The starting design was an antibody Fv set against a helix-turn-helix DNA binding domain protein, its loops reaching over the target's helices and neighbouring strands. All structures and binding outcomes here were computed, not measured.

Target sequence: MQKPASRIATDTADVLLAVFAGATVTHDQIGEVLEQQYALARKRVAYGSYVQVFGLIERQGVTSRYTGPNYTGVCLYTFPAA

Starting design: VH: QVQLQESGPGLVKPSETLSLTCTVSGFSITGQFFHWVRQAPGKGLEWLGVIFDKGGTTYNTPFTSRLTISVDTSKNQFSLKLSSVTAADTAVYYCARQLFSYILHWGQGTLVTVSS VL: EIVLTQSPDFQSVTPKEKVTITCRASQSLDSDLHWYQQKPDQSPKLLIKHGNTLMSGIPSRFSGSGSGTDFTLTINSLEAEDAATYYCQQYLYYPGTFGQGTKLEIK

In silico complex, binder last:
């Protein structure tokens, strides 16, 4: 019944949604939490780890915006309120 | 305006190394995932690999022995080297930028022909 | 590796008709499948993300549906400029993969 996404990726997405609820953050801020969660679980971080987590959080309502027009500037991520 | 622009030689001899650079303008490549995708004439899209700004790379399995992707954040560029090329490596090569779990921005592509 | 199988490979279509393109994944993707359009001599363009979410600036005649292993791209009233090759794509699992493509031509 469960989707094939890994347990650590789904747990990490849940942590991100809780920690950053209602906040707007950078890619690096998301990455720091992701890497910390993988380290606590004794899992190595790979490209697939980032892809799974970023896909999961967008499906949960995380949006992106750019500080400049037409996708220019810095990409920011806004998390839904809890 | 976001732009990704591929550059490099359009003609490469068999057994040599194909070398391309993607120059990114309109945003910094730090904290971003960048891809190389190619398309042989009349064929579908073939994913080659991905790099993020800290230098981590992942390559499609058939290319792991021949492909190197690298980044130069001071120049806002990332690069592809494909060694030991044959005619089968003739293709349009695209650099591309990922957002979340999909590719959002594509370069215009550059044709590389492998021929004697 | 996730195999994405599109159907049909090729379809010759009449303007104003409804067109349906399918993509079947070898494993469940939930909703993490994306559709691209590539017009002749152009770069691919993202049409639909996450199975059913239309990208900004894409005409409303395009829609996506499905989840799990079976996904559909629909063009409700085909226009001449929709002649292109369409690709499904996933990055939920390493390695990211594309479907083989579906070419639409106008009769």
């Amino acid at each position: 019944m469960q989707k094939p996404a890994s347990r650590i990726a789904t747990d990490t997405a849940d942590v991100l949604l809780a920690v950053f609820a209602g906040a707007t953050v950078t890619h690096d801020q998301i990455g720091e939490v992701l890497e910390q969660q993988y380290a606590l679980a004794r899992k190595r971080v790979a490209y697939g780890s980032y892809v799974q987590v970023f896909g999961l959080i967008e499906r949960q309502g995380v949006t992106s915006r750019y500080t400049g027009p037409n996708y220019t500037g810095v990409c920011l991520y806004t998390f839904p309120a809890a | 305006q976001v732009q990704l622009q591929e550059s490099g030689p359009g003609l490469v001899k068999p057994s040599e190394t194909l070398s391309l650079t993607c120059t990114v303008s309109g945003f910094s490549i730090t904290g971003q995932f960048f891809h190389w995708v190619r398309q042989a004439p009349g064929k579908g899209l073939e994913w080659l690999g991905v790099i993020f700004d800290k230098g981590g790379t992942t390559y499609n399995t058939p290319f792991t022995s021949r492909l190197t992707i690298s980044v130069d954040t001071s120049k806002n560029q990332f690069s592809l080297k494909l060694s030991s090329v044959t005619a089968a490596d003739t293709a349009v090569y695209y650099c591309a930028r990922q957002l979340f779990s999909y590719i959002l921005h594509w370069g215009q592509g550059t044709l590389v022909t492998v021929s004697s | 590796e996730i195999v994405l199988t599109q159907s049909p490979d090729f379809q010759s279509v009449t303007p104003k008709e409804k067109v349906t393109i399918t993509c079947r994944a070898s494993q469940s993707l939930d909703s993490d499948l994306h559709w691209y359009q590539q017009k002749p001599d152009q770069s691919p363009k993202l049409l639909i993300k996450h199975g059913n979410t239309l990208m900004s600036g894409i005409p409303s005649r395009f829609s996506g549906s499905g989840s799990g292993t079976d996904f559909t791209l629909t063009i409700n009233s085909l226009e001449a400029e929709d002649a292109a090759t369409y690709y499904c794509q996933q990055y939920l699992y390493y390695p990211g993969t594309f479907g083989q493509g579906t070419k639409l031509e106008i009769k």

Binder residues are labelled HC (heavy chain) or LC (light chain) and numbered sequentially along each chain; unlabelled residues are the target's. HC Phe100 lay against Phe54, Glu58, Val62, Thr63, Ser64 and Tyr77, while HC Phe33, HC His35, HC Val50 and HC Gln98 gathered around Tyr47. LC Lys49 and LC Asp30 formed salt bridges with Glu58 and Arg59, respectively.

The first variant changed HC serine 101 to tyrosine in CDR-H3, where the serine had grazed Val51 and Gly55. The binder ended up with far worse predicted binding. No reliable pose emerged, so a lack of room for the ring could only be suspected.

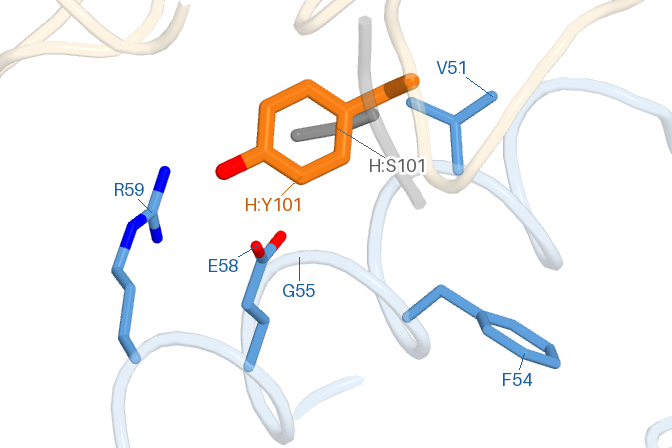
HC serine 101 to tyrosine near Val51, Gly55 and Glu58, with the old side chain gray, the new one orange and target residues blue. Each close-up shows one of several predicted models, with close polar atoms joined by dashes; the text counts only contacts that most of the models share.

In CDR-H2, HC Phe52 had no consistent target contact. After HC phenylalanine 52 to tryptophan, the binder showed a predicted gain in affinity, and the replacement was kept. The tryptophan rested against Tyr47, its larger ring system probably spanning a gap that phenylalanine could not.

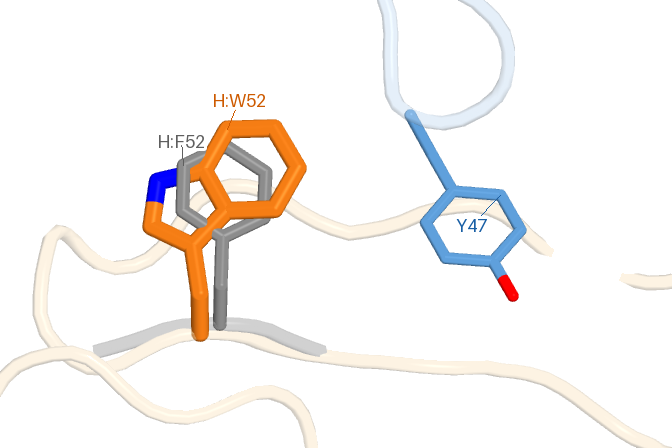
HC phenylalanine 52 to tryptophan beside Tyr47.

HC Gln98 in CDR-H3 touched Tyr47 and hydrogen-bonded to it. Changing HC glutamine 98 to phenylalanine rendered the modelled binder far less sticky than the best design so far. The ring found no steady partner, and the HC Gly26 backbone bond to Gly73 was among the contacts lost. A new bond from HC Arg97 to the Tyr71 backbone apparently could not compensate.

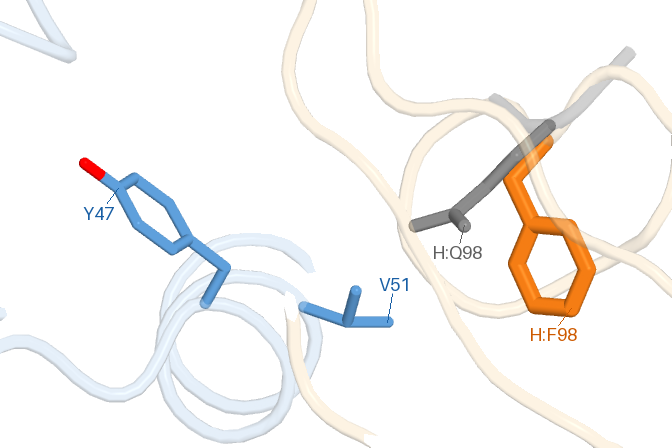
HC glutamine 98 to phenylalanine near Tyr47 and Val51.

LC Gln27 in CDR-L1 lay against the target's Gln2. With LC glutamine 27 to tyrosine, the binder was expected to bind about as strongly, and glutamine stayed. The tyrosine reached Lys3 as well, but extra contact with this possibly mobile chain end seemed to count for little.

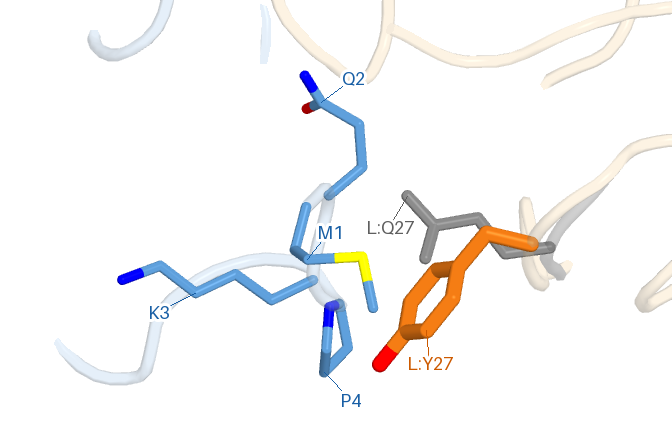
LC glutamine 27 to tyrosine beside target residues Met1 to Pro4.

Next came LC leucine 92 to glycine in CDR-L3, where the leucine had only brushed Val51 and Gln52. Predicted binding was enhanced, and the glycine was carried forward. It made only light contact itself, but LC His50 now met Gly55 and LC Tyr91 met Val51, although a few contacts elsewhere disappeared. Removing the side chain may have let the light chain settle against the helix.

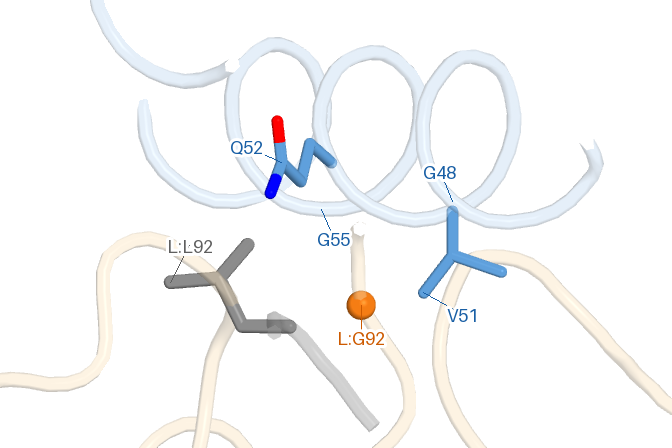
LC leucine 92 to glycine near Gly48, Val51, Gln52 and Gly55.

LC His50 in CDR-L2 touched Gly55 and Arg59 and hydrogen-bonded to Glu58. As for LC histidine 50 to glutamate, predicted binding ended up far worse. The glutamate formed a salt bridge with Arg59 but sat close to Glu58, where repulsion probably outweighed that benefit. HC Arg97 also lost its bond to Tyr66.

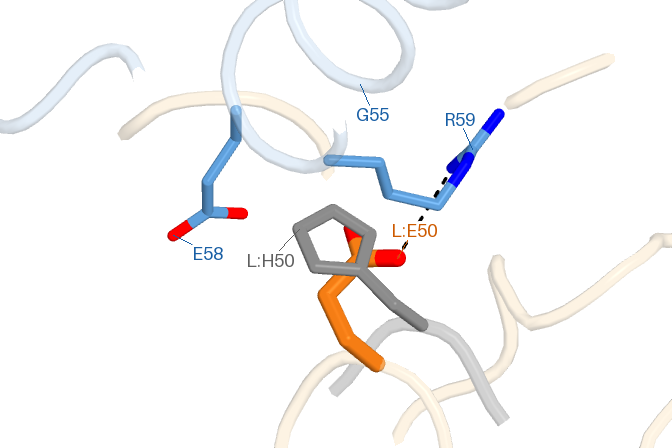
LC histidine 50 to glutamate near Gly55, Glu58 and Arg59.

In the best design so far, LC Tyr93 in CDR-L3 skimmed Gln2, Ala5, Gly48 and Gln52. After LC tyrosine 93 to arginine, the binder showed a loss in computed affinity. The arginine made similarly faint contact with Lys3, Pro4 and Gln52, and the contacts did not explain the decline.

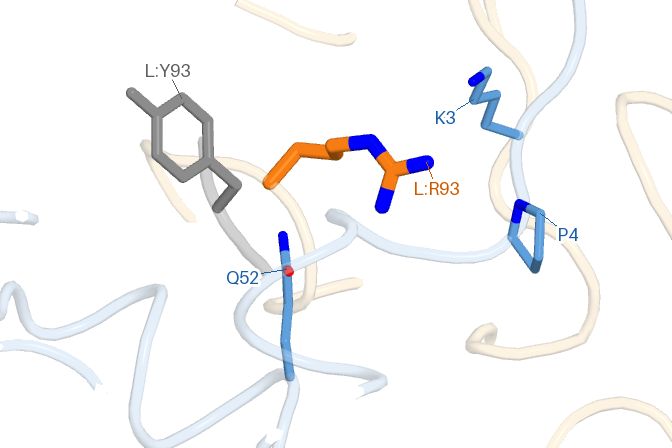
LC tyrosine 93 to arginine near Lys3, Pro4 and Gln52, with the old binder laid onto the new pose.

In the same loop, LC Tyr91 leaned on Tyr47 and Val51. Changing LC tyrosine 91 to leucine made the modelled binder stickier, and this became the best design so far. The leucine retained only Val51, while HC Asp53 gained contact with Tyr50 and LC Ser31 with Arg59. A smaller hydrophobic side chain perhaps allowed both chains to seat better.

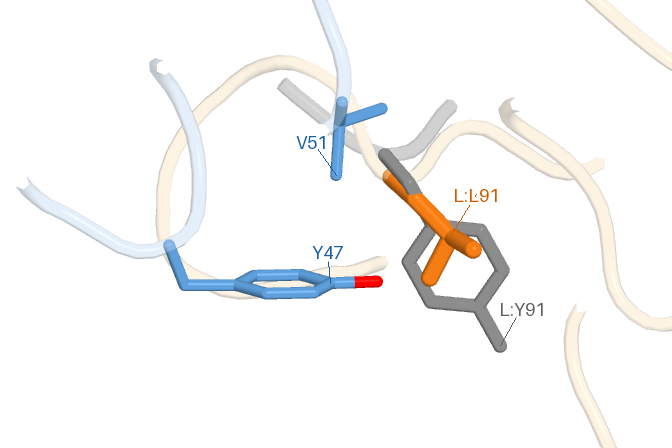
LC tyrosine 91 to leucine beside Tyr47 and Val51.

HC Gly26 in CDR-H1 shared a backbone hydrogen bond with Gly73. With HC glycine 26 to leucine, the binder was predicted to bind about as strongly, so glycine remained. The bond, which needed no side chain, survived. New contact with Thr72 may have been offset by the light chain's lost contacts with Pro4.

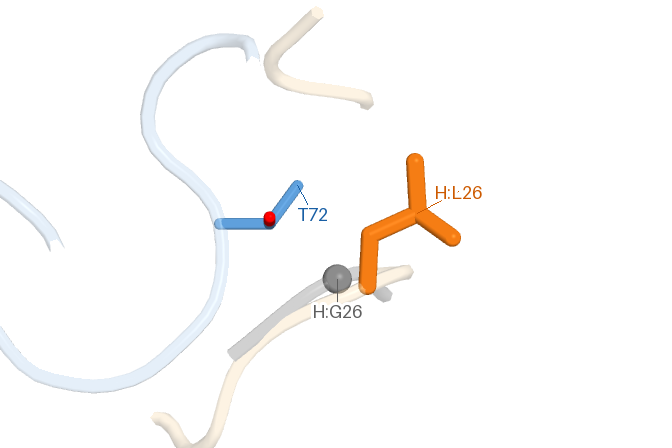
HC glycine 26 to leucine beside Thr72.

HC phenylalanine 33 to leucine was then examined, at a CDR-H1 position nestled against His27, Tyr47 and Tyr50. Predicted binding was greatly diminished. Leucine still touched both tyrosines but no longer His27, suggesting that a broad, flat ring was needed to cover this aromatic patch.

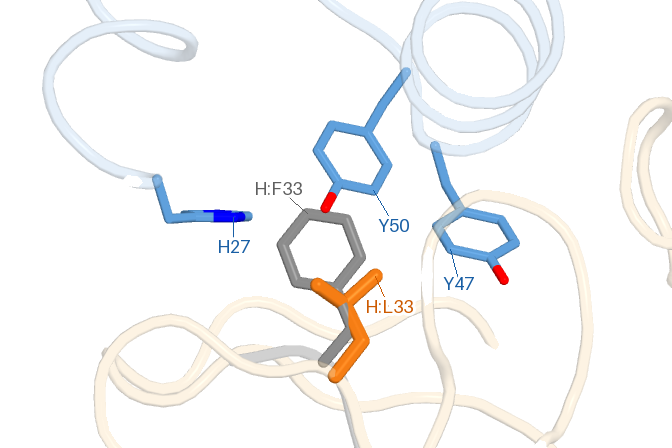
HC phenylalanine 33 to leucine near His27, Tyr47 and Tyr50.

HC Ser101 by now rested on Val51. With HC serine 101 to aspartate, the binder ended up binding worse in the prediction. The aspartate touched Val51 and Gly55 but brought a negative charge near Glu58, a likely source of repulsion. LC His50 also lost contact with Gly55.

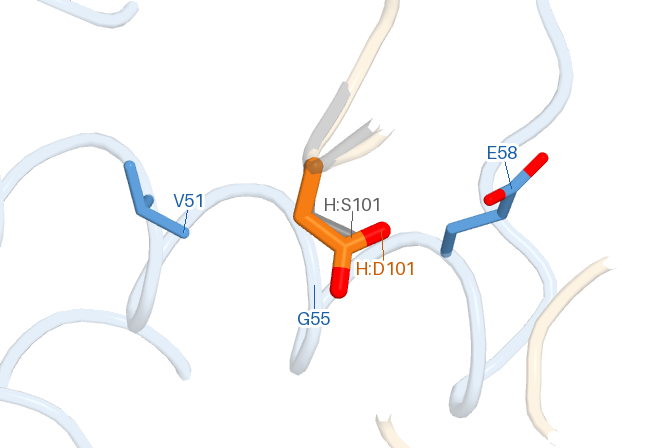
HC serine 101 to aspartate near Val51, Gly55 and Glu58.

Another variant changed HC phenylalanine 33 to tyrosine, adding a hydroxyl to the ring that met His27, Tyr47 and Tyr50. Computed affinity was roughly level with the best design so far, and phenylalanine was retained. Tyrosine preserved those contacts, consistent with the ring being what mattered. It added a hydrogen bond to His27, while LC Tyr93 lost one to the Pro4 backbone.

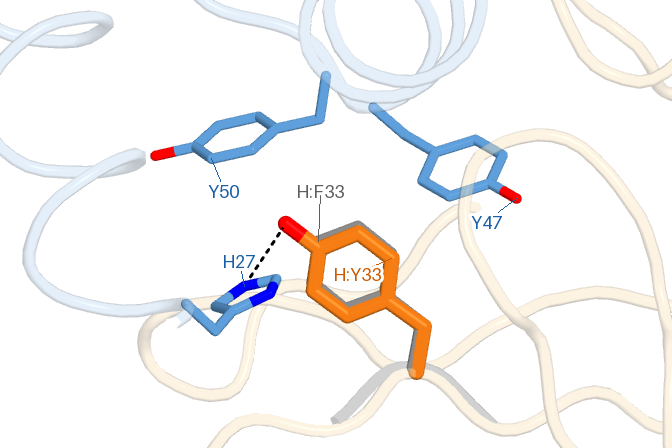
HC phenylalanine 33 to tyrosine near His27, Tyr47 and Tyr50.

HC glycine 26 to asparagine revisited the position bonded to Gly73. It left the modelled binder about as sticky as before and was not kept. Like leucine, asparagine preserved the backbone bond and touched Thr72, suggesting that the side chain mattered little here.

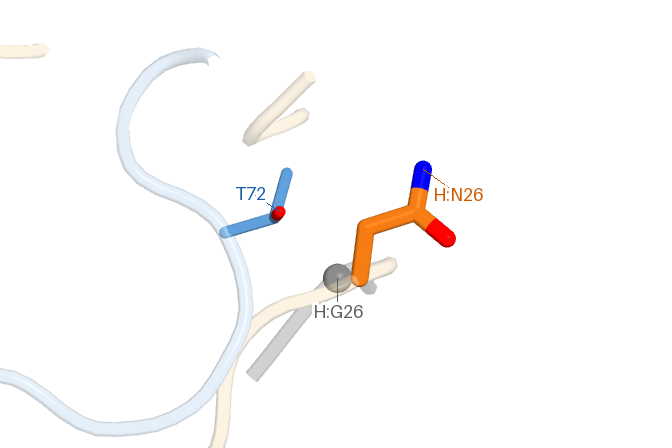
HC glycine 26 to asparagine beside Thr72.

HC serine 101 to lysine put a long, positive side chain where serine had met Val51. So edited, the binder was expected to bind far less strongly. There was no dependable pose to inspect. Since aromatic, acidic and basic replacements had all fared worse than serine, limited space seemed the likeliest shared cause.

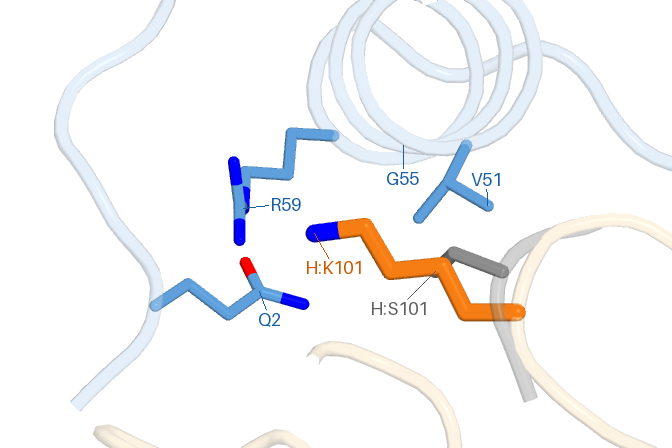
HC serine 101 to lysine with Gln2, Val51, Gly55 and Arg59.

LC leucine 91 to phenylalanine was examined at another position touching Val51. Predicted binding was diminished. The ring still met Val51, but HC Trp52 lost Ala46 and Tyr47, and LC Ser31 lost Arg59. As with tyrosine, aromatic bulk here appeared to disturb the fit elsewhere.

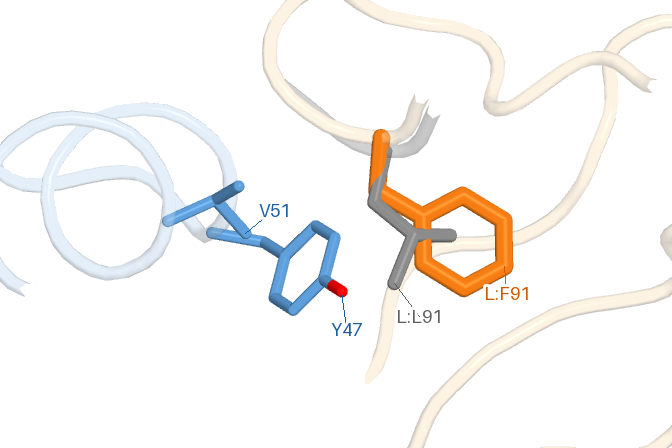
LC leucine 91 to phenylalanine beside Tyr47 and Val51.

HC Phe100 in CDR-H3 sat between Phe54 and Glu58 on a helix and Val62, Thr63, Ser64 and Tyr77. As for HC phenylalanine 100 to tyrosine, computed binding ended up worse. Tyrosine hydrogen-bonded to the side chain and backbone of Ser64 but gave up Val62 and Thr63. The new bonds probably did not repay the lost packing and the cost of burying a hydroxyl.

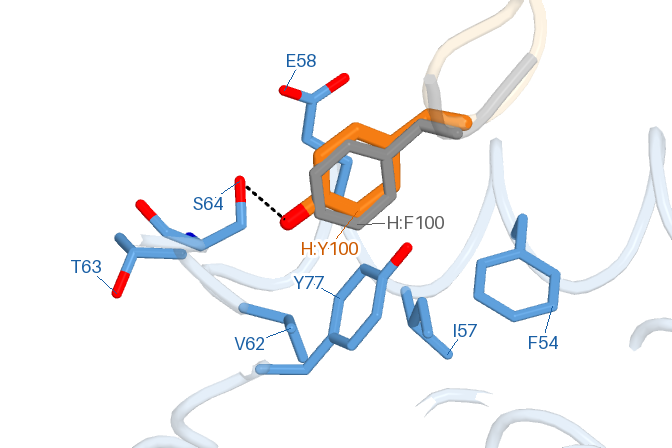
HC phenylalanine 100 to tyrosine among Phe54, Glu58, Val62, Thr63, Ser64 and Tyr77.

The best design overall combined HC phenylalanine 52 to tryptophan, LC leucine 92 to glycine and LC tyrosine 91 to leucine. It was predicted to bind far better than the start.

Final design: VH: QVQLQESGPGLVKPSETLSLTCTVSGFSITGQFFHWVRQAPGKGLEWLGVIWDKGGTTYNTPFTSRLTISVDTSKNQFSLKLSSVTAADTAVYYCARQLFSYILHWGQGTLVTVSS VL: EIVLTQSPDFQSVTPKEKVTITCRASQSLDSDLHWYQQKPDQSPKLLIKHGNTLMSGIPSRFSGSGSGTDFTLTINSLEAEDAATYYCQQLGYYPGTFGQGTKLEIK

In its confidently modelled interface, HC Trp52 lay across Val45, Ala46, Tyr47 and Tyr50, LC Leu91 touched Val51, and the LC Gly92 backbone hydrogen-bonded to Gln52.

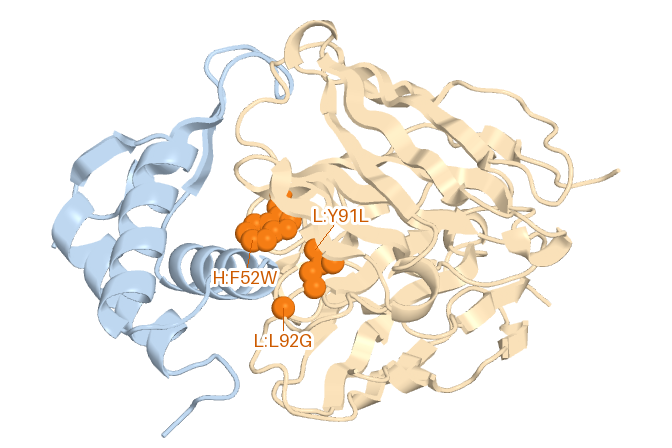
The final complex, with the target pale blue, the binder pale orange and side chains that differ from the start as orange spheres.

Against this target, the predictions favored aromatic cover around Tyr47 and Tyr50, from tryptophan at HC 52 and phenylalanine or tyrosine at HC 33, with glutamine at HC 98 hydrogen-bonding to Tyr47. They preferred phenylalanine to tyrosine at HC 100, beside Phe54 and Tyr77. Along the helix bearing Val51 they favored the smaller options: serine at HC 101, leucine at LC 91 and glycine at LC 92. Glu58 was served by positive or hydrogen-bonding partners, namely LC Lys49, LC His50 and HC Tyr102. Extra contacts from HC 26 or LC 27 brought no predicted benefit, and the main things to avoid were added bulk against Val51 and negative charge near Glu58.